# Questions and answers on a nanobody for CsrA

## The target and its site

What is the target? It is CsrA, a small bacterial protein that regulates translation by binding RNA. The binder is a nanobody, a single antibody domain that reaches its target mainly through three loops, CDR1, CDR2 and CDR3.

Target sequence: MLIITRRPGEKLMIGDDVVIEVIEVSGSSVRIGIAAPKSVPVYREEIYSAVKAENTAAATADPGQLPEELPAQSPQKSSPPGS

Starting binder sequence: QVQLVESGGGPVEAGGSLRLSCAASGRTFDIYYMAWFRQAPGKEREFLSVLNWKTGRTSIADSVKGRFTMSRDPAKITVYLQMNGLKPEDTAVYYCAAIWYDYYDYYGTRLAEADWGQGTQVTVSS

Predicted structure:
Amino acid sequence: MLIITRRPGEKLMIGDDVVIEVIEVSGSSVRIGIAAPKSVPVYREEIYSAVKAENTAAATADPGQLPEELPAQSPQKSSPPGS
Amino acid sequence: QVQLVESGGGPVEAGGSLRLSCAASGRTFDIYYMAWFRQAPGKEREFLSVLNWKTGRTSIADSVKGRFTMSRDPAKITVYLQMNGLKPEDTAVYYCAAIWYDYYDYYGTRLAEADWGQGTQVTVSS
Repeated sequence: MLIITRRPGEKLMIGDDVVIEVIEVSGSSVRIGIAAPKSVPVYREEIYSAVKAENTAAATADPGQLPEELPAQSPQKSSPPGS
Repeated sequence: QVQLVESGGGPVEAGGSLRLSCAASGRTFDIYYMAWFRQAPGKEREFLSVLNWKTGRTSIADSVKGRFTMSRDPAKITVYLQMNGLKPEDTAVYYCAAIWYDYYDYYGTRLAEADWGQGTQVTVSS
């Protein structure tokens, strides 16, 4: 495991296309900014196993063309997926 | 933004059966997946099953395959976990999750997010 120290406003690069930024450290929480291409989805760890299991089942059931389950491409901040 | 209410937990004898329910309300049209997890005291949260809301397809974790099944009632926006052949090691708080994607920023970054229910206790006595 790599362990590094960053202060608010500082960033780290993962490869060429993923940026992690520490936005704010506040008590027991840290705000993290993540910029990543659409091909590199981000998951909350506690739900990752469910999404992975469904992605595997979807690929097995219809491997030729998987439906787009992703949200419509509205350029809105924080809009929930769907509609 | 999705409110989830689990029900159907309680005490049950080993070998018995129990059916959990999870009713969803609020912005339910954004739901991609519904899932069941559980957490026993002192253990990490364990994935049990997931349902694709659009297709109805389900996947069950290997640890409970053959004993647990997941289903839904789309008219009530409710999912169920049927638990058969219950064992003392199934004792845990069972959680429902609604999984959806949040995307924002000018990079097109997307995050899979969850709303969680409060949990329902299942206690299996020997």

Where is the site? It combines a strand edge (V42, Y43, R44), a nearby strand end and turn (I34 to K38), a helix (E46 to A58) and the flexible tail near P80. Residues are numbered sequentially along each chain, not by an antibody scheme.

How firm is the evidence? Structures and outcomes alike are computed, not measured. The starting binder has no confidently predicted pose, so its contacts cannot be described. Each round tests swaps on the best design so far, the parent sequence.

## The first and third loops

Problem: With respect to the target, is the variant D30F + I99L + Y103F + Y107I predicted to improve on the parent sequence? D30 is in the binder's CDR1, the others in CDR3.

Solution: No, it is predicted to be a step backward, and the parent sequence stays. Neither design has a reliable pose, so contacts cannot explain the result. The swaps do remove a charge and two tyrosine hydroxyls, but their effects cannot be separated.

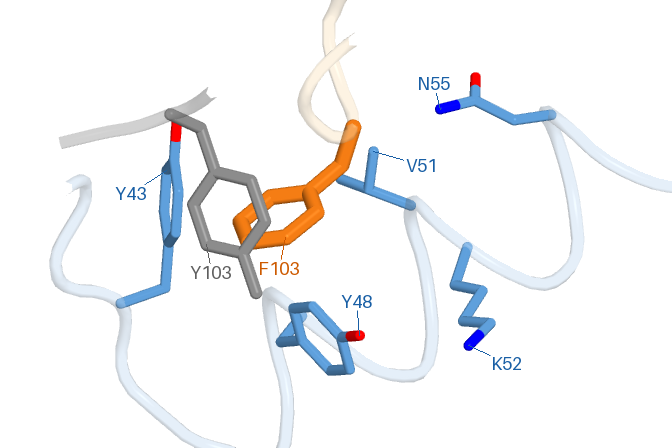
Close-up of Y103F, old side chain gray, new one orange and target residues Y43, Y48, V51, K52 and N55 blue, with the old binder laid onto the new pose. Only one of the repeated predictions is pictured each time, with dashes for its possible hydrogen bonds; only those that persist from model to model count as bonds in the text.

Problem: Statement: Y32F + G108V + A114G would impair recognition of the target. True? Y32 is in CDR1; G108 and A114 are in CDR3.

Solution: True, recognition is predicted to suffer, and the parent sequence stays. The pose is again too uncertain to assign contacts. One possible reason is backbone freedom: glycine is the most flexible residue, and this round removes one at 108 and adds one at 114.

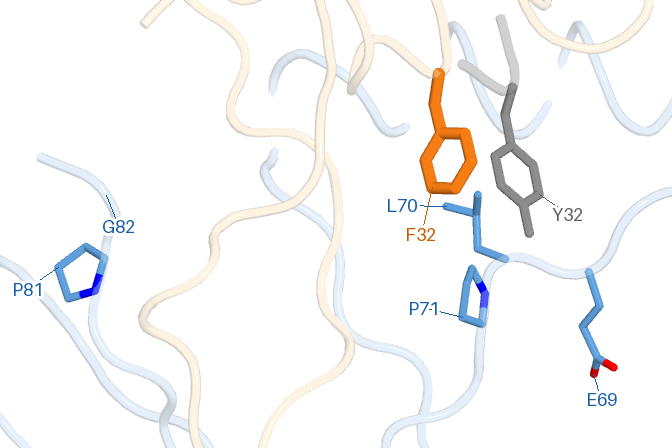
Close-up of Y32F with target residues E69, L70, P71, P81 and G82.

Problem: Is the D30S + G56D + G108Q + E113D variant predicted to bind the target more strongly? The swaps fall in CDR1, CDR2 and, for the last two, CDR3.

Solution: Yes, it is predicted to bind more strongly, and all four swaps carry forward. Binder D113 now sits against target R44 and forms a salt bridge with it, while Q108 lightly touches A36 and K38. S30 and D56 make no lasting contact. The opposite charges of D113 and R44 plausibly help, but the old glutamate was also acidic, and its contacts are unknown.

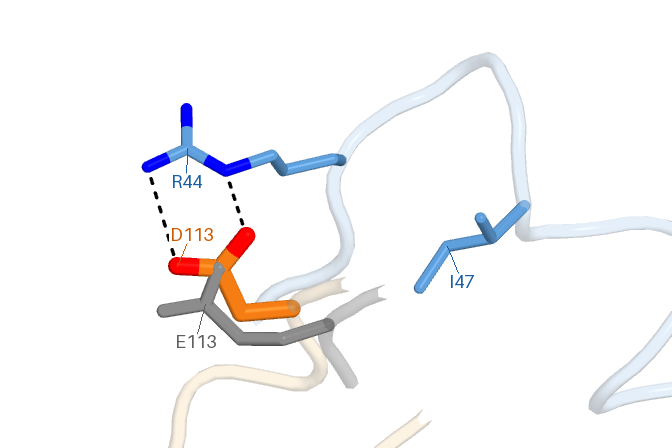
Close-up of E113D with target residues R44 and I47.

## The strand from P41 to R44

Problem: With respect to the target, is L111I + D113S, both in CDR3, predicted to be an improvement on the parent sequence?

Solution: No, a step backward is predicted, and neither swap is kept. In the parent sequence, L111 lies against target V42 and Y43, and D113 pairs with R44. The variant has no dependable pose. Serine carries no charge to pair with R44, which may explain the loss, though the isoleucine swap is not tested apart from it.

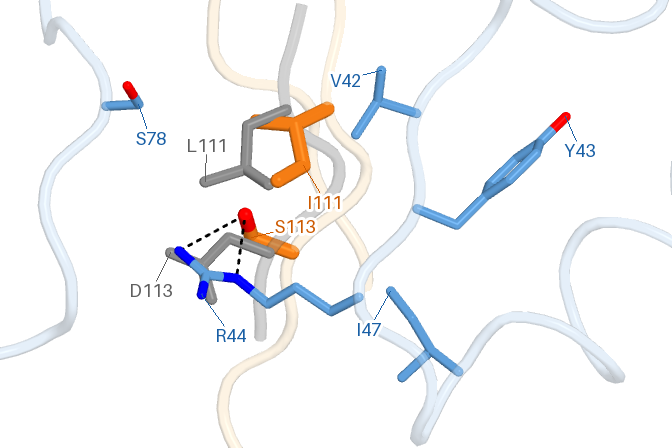
Close-up of L111I and D113S with target residues V42, Y43, R44, I47 and S78.

Problem: Statement: R110K, a single swap in CDR3, would impair recognition of the target. True?

Solution: Not true; recognition is predicted to improve, and K110 joins the parent sequence. Like R110, K110 rests on target P41 and keeps a backbone-to-backbone hydrogen bond with V42. It adds a salt bridge with E69, and binder Y103 gains contact with K38. Since arginine is also positive, the gain probably reflects how lysine fits here rather than charge alone.

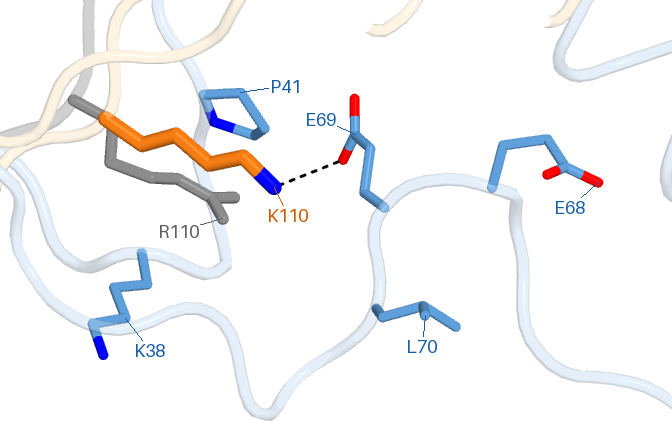
Close-up of R110K with target residues K38, P41, E68, E69 and L70.

## The surfaces flanking the strand

Problem: Is the V50L + Y101R + Y103W variant predicted to bind the target more strongly? V50 is in CDR2, the two tyrosines in CDR3.

Solution: No, it is predicted to bind much more weakly, and the parent sequence stays. There, V50 nestles against target A50 and E54, Y101 grazes V51 and E69, and Y103 covers K38 and P75. No confident pose survives the swaps. Leucine and tryptophan are larger than the residues they replace, so crowding is one possible cause.

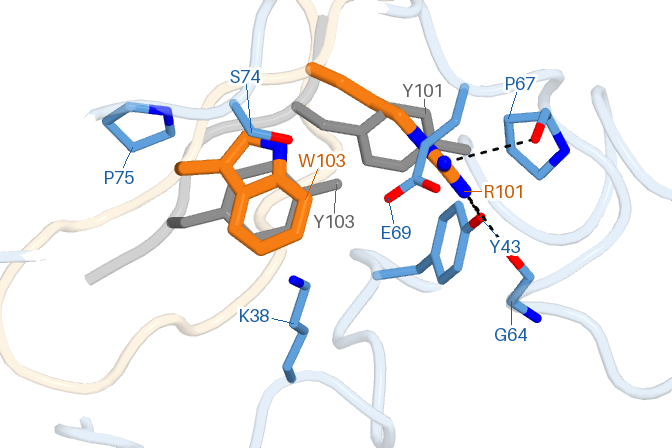
Close-up of Y103W and Y101R with target residues K38, Y43, G64, P67, E69, S74 and P75.

Problem: With respect to the target, would L111F + A112S + D113Y, three neighbors in CDR3, be a predicted improvement on the parent sequence?

Solution: No, a large step backward is predicted, and all three are dropped. The parent sequence has L111 on target V42 and Y43, A112 on Y43 with backbone-to-backbone hydrogen bonds to V42 and R44, and D113 in its salt bridge with R44. The variant's pose is unreliable. Losing the negative charge opposite R44 is a plausible reason, but the round cannot single it out.

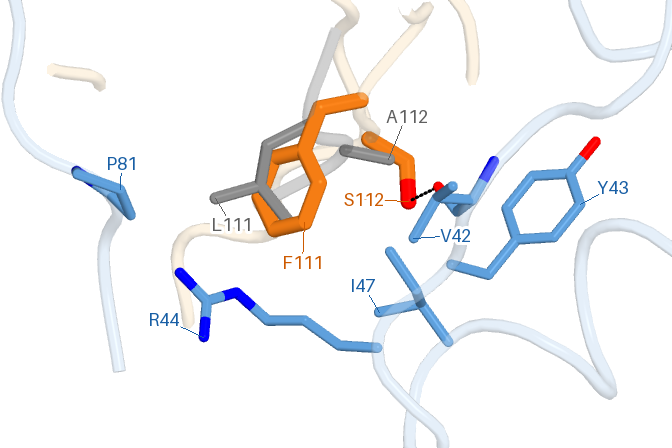
Close-up of A112S and L111F with target residues V42, Y43, R44, I47 and P81.

Problem: Statement: S59D + D105S would impair recognition of the target. True? S59 is in CDR2 and D105 in CDR3.

Solution: True, recognition is predicted to be badly impaired, and the parent sequence stays. Its S59 sits on target A53, and its D105 only brushes I34 and A35. The variant has no confident pose. A charged aspartate is a poor match for nonpolar A53, which may contribute.

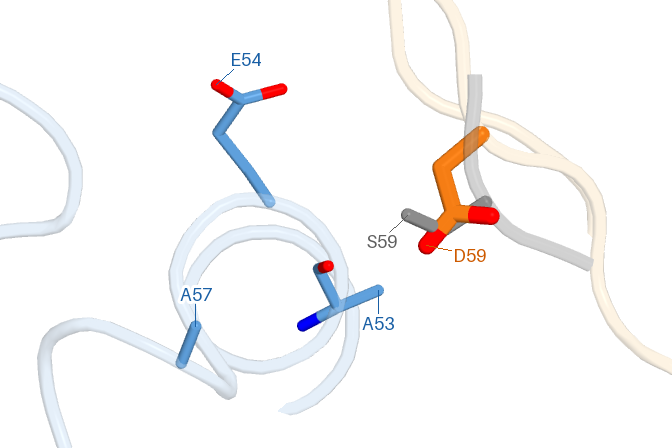
Close-up of S59D with target residues A53, E54 and A57.

Problem: Is the Y32T + Y103E + Y106I variant predicted to bind the target more strongly? Y32 is in CDR1, the others in CDR3.

Solution: No, it is predicted to bind more weakly, and the parent sequence stays. T32 loses the contact Y32 makes with target Q73. E103 only grazes K38, where Y103 covers both K38 and P75. Position 106 has no stable contact either way. Opposite charge at K38 apparently does not make up for the tyrosine's lost packing.

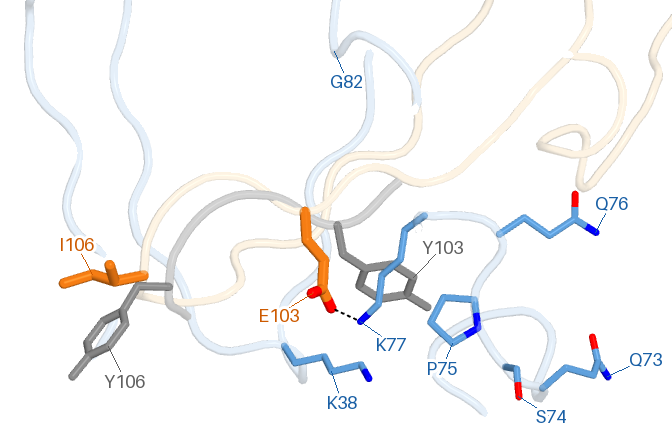
Close-up of Y103E and Y106I with target residues K38, Q73, S74, P75, Q76, K77 and G82.

## The turn at A35 and A36, and the helix

Problem: With respect to the target, is S30D + Y32D + Y107R + L111F predicted to improve on the parent sequence? The first two are in CDR1, the last two in CDR3, and S30D restores the starting residue.

Solution: Yes, an improvement is predicted, and all four swaps carry forward. The R107 side chain hydrogen-bonds to the backbone of target D17 and lies on A35 and A36, which Y107 only skims. F111 keeps V42 and Y43 and adds R44. D32 gives up Q73, D30 has no lasting contact, and I99 loses V51 as the pose shifts. Arginine's long, polar side chain plausibly favors the new hydrogen bond, but the gain belongs to the group.

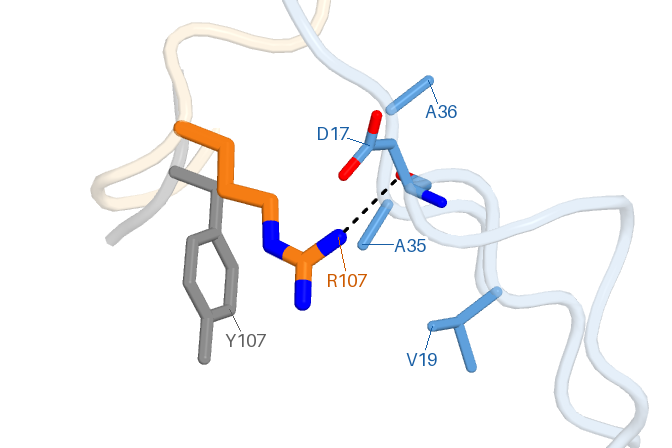
Close-up of Y107R with target residues D17, V19, A35 and A36.

Problem: Statement: R57I + S59A + D115M would impair recognition of the target. True? The first two are in CDR2, the third in CDR3.

Solution: Not true; recognition is predicted to improve, and all three swaps are kept. I57 loses R57's salt bridge with target E54 but still covers A57 and A58. A59 settles more firmly on A53, and M115 has no stable contact. The pose shifts, and framework residue F37 reaches I47. Nonpolar side chains plausibly suit this alanine-rich helix face.

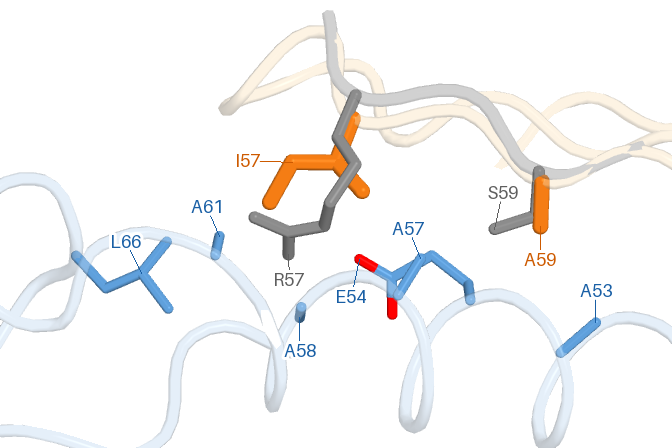
Close-up of R57I and S59A with target residues A53, E54, A57, A58, A61 and L66, with the old binder laid onto the new pose.

Problem: Is the Y103L + R107Y variant, with both swaps in CDR3, predicted to bind the target more strongly?

Solution: No, it is predicted to bind more weakly, and the parent sequence stays. L103 still rests on target K38. Y107 keeps A35 but loses A36 and the hydrogen bond to the D17 backbone. That lost bond is the clearest change and a likely contributor.

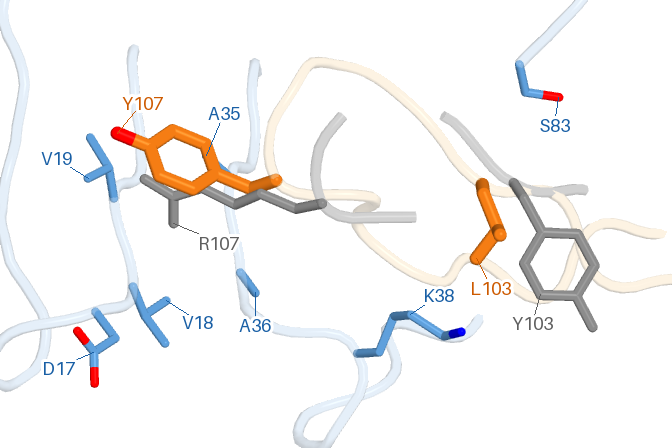
Close-up of R107Y and Y103L with target residues D17, V18, V19, A35, A36, K38 and S83.

Problem: With respect to the target, is R107Y + F111L, again in CDR3, predicted to be an improvement on the parent sequence?

Solution: No, a step backward is predicted, and neither swap is kept. Y107 loses the D17 hydrogen bond and only skims A36, P37 and K38. L111 holds V42 but not R44. New contacts from I99 to V51 and T109 to I34 do not compensate. Leucine is smaller than phenylalanine and not aromatic, which may weaken its cover of the strand.

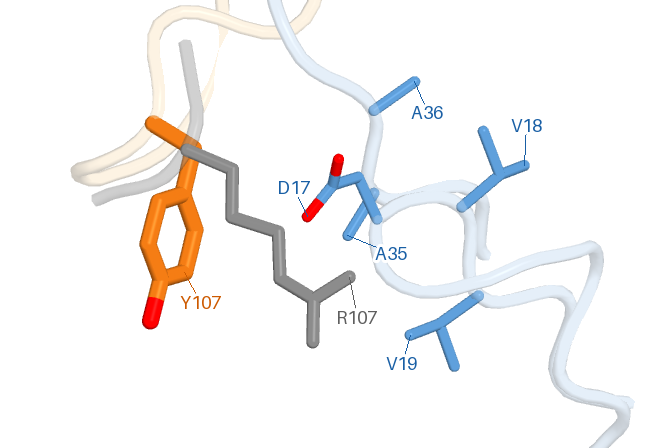
Close-up of R107Y with target residues D17, V18, V19, A35 and A36.

## The helix at E54 and the strand at Y43

Problem: Statement: D30E, in CDR1, with V50Y, in CDR2, would impair recognition of the target. True?

Solution: True, recognition is predicted to be badly impaired, and the parent sequence stays. Its D30 now lies against target K77, and its V50 against A50 and E54. The variant has no confident pose. Glutamate keeps the negative charge, so the much bulkier tyrosine is the likelier problem, though the two are not separated.

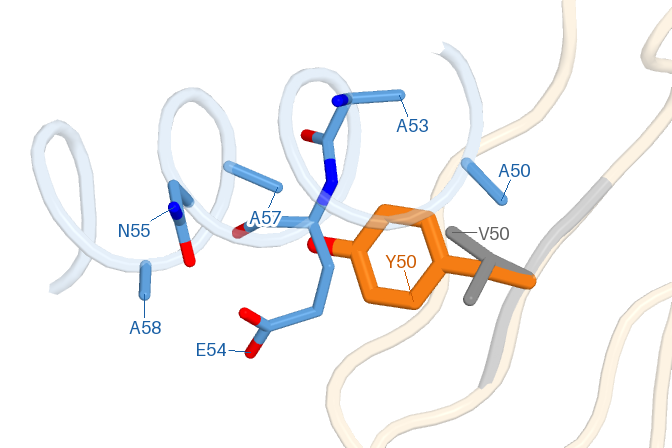
Close-up of V50Y with target residues A50, A53, E54, N55, A57 and A58, with the variant laid onto the earlier design's pose.

Problem: Is the F29Y + A35V + N52I + A112S variant predicted to bind the target more strongly? The first two are in CDR1, N52 is in CDR2 and A112 in CDR3.

Solution: No, it is predicted to bind much more weakly, and the parent sequence stays. Its N52 hydrogen-bonds to target E54, its A112 touches Y43 and bonds through its backbone to V42 and R44, and its A35 grazes A50. F29 has no stable contact. The variant's pose is unreliable. Isoleucine's side chain cannot hydrogen-bond to E54, one plausible cause among four swaps.

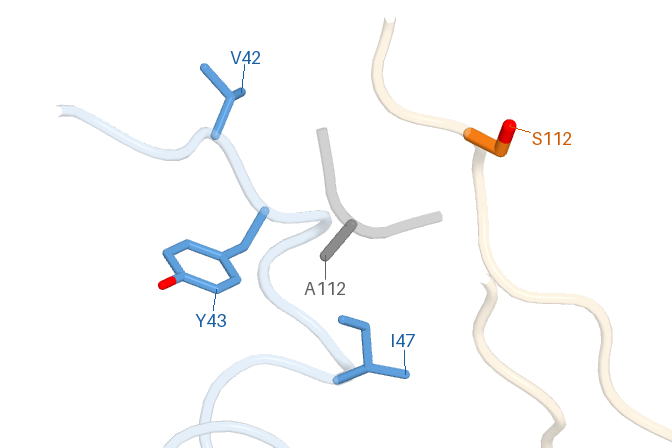
Close-up of A112S with target residues V42, Y43 and I47, with the variant laid onto the earlier design's pose.

Problem: With respect to the target, is W53Q, in CDR2, with A112F, in CDR3, predicted to improve on the parent sequence?

Solution: Yes, an improvement is predicted, and both swaps carry forward. F112 covers target P41, Y43 and V51 while keeping the backbone hydrogen bonds with V42 and R44. Position 53 has no stable contact before or after. The pose shifts: V2 and I31 reach P81, and D32 forms a salt bridge with K77. Phenylalanine's larger nonpolar surface plausibly helps.

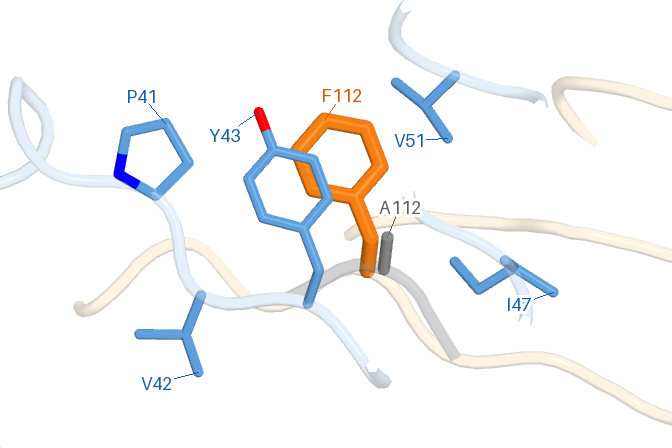
Close-up of A112F with target residues P41, V42, Y43, I47 and V51.

## The whole interface

Which design is best overall? It is the one carrying W53Q + A112F on top of the earlier kept swaps. It is predicted to be far better than the starting binder, with a confident modelled interface.

Final binder sequence: QVQLVESGGGPVEAGGSLRLSCAASGRTFDIDYMAWFRQAPGKEREFLSVLNQKTDITAIADSVKGRFTMSRDPAKITVYLQMNGLKPEDTAVYYCAAIWYDYYDYRQTKFFDAMWGQGTQVTVSS

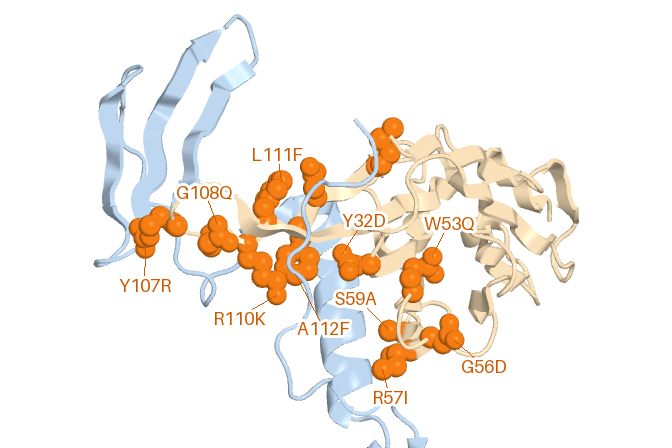
The whole final complex, target pale blue and binder pale orange, with the side chains that differ from the start as orange spheres.

What does this target want from a binder? Along the strand, the predictions favor a CDR3 with an acidic residue at 113 to pair with target R44, and phenylalanine at 111 and 112 to cover V42, Y43 and their neighbors. F111 also appears in one losing combination, so its benefit depends on company. Lysine at 110 has the cleanest support, as it is tested alone, although its salt bridge with E69 is absent from the final model.

At the turn, arginine at 107 is favored for its hydrogen bond to the D17 backbone; both returns to tyrosine lose, each beside another swap. Tyrosine at 103 suits K38: phenylalanine, tryptophan, glutamate and leucine all appear only in losing combinations.

Against the helix, the predictions favor compact valine at 50, asparagine at 52 for E54, and nonpolar isoleucine and alanine at 57 and 59. Near the tail, D32 pairs with K77, while V2, I31 and W100 meet P81.

What is best avoided? The predictions speak against larger residues at 50, a charge at 59, serine at 112, and loss of the acid at 113. Each of these warnings comes from combined swaps, so each is a lean rather than a rule.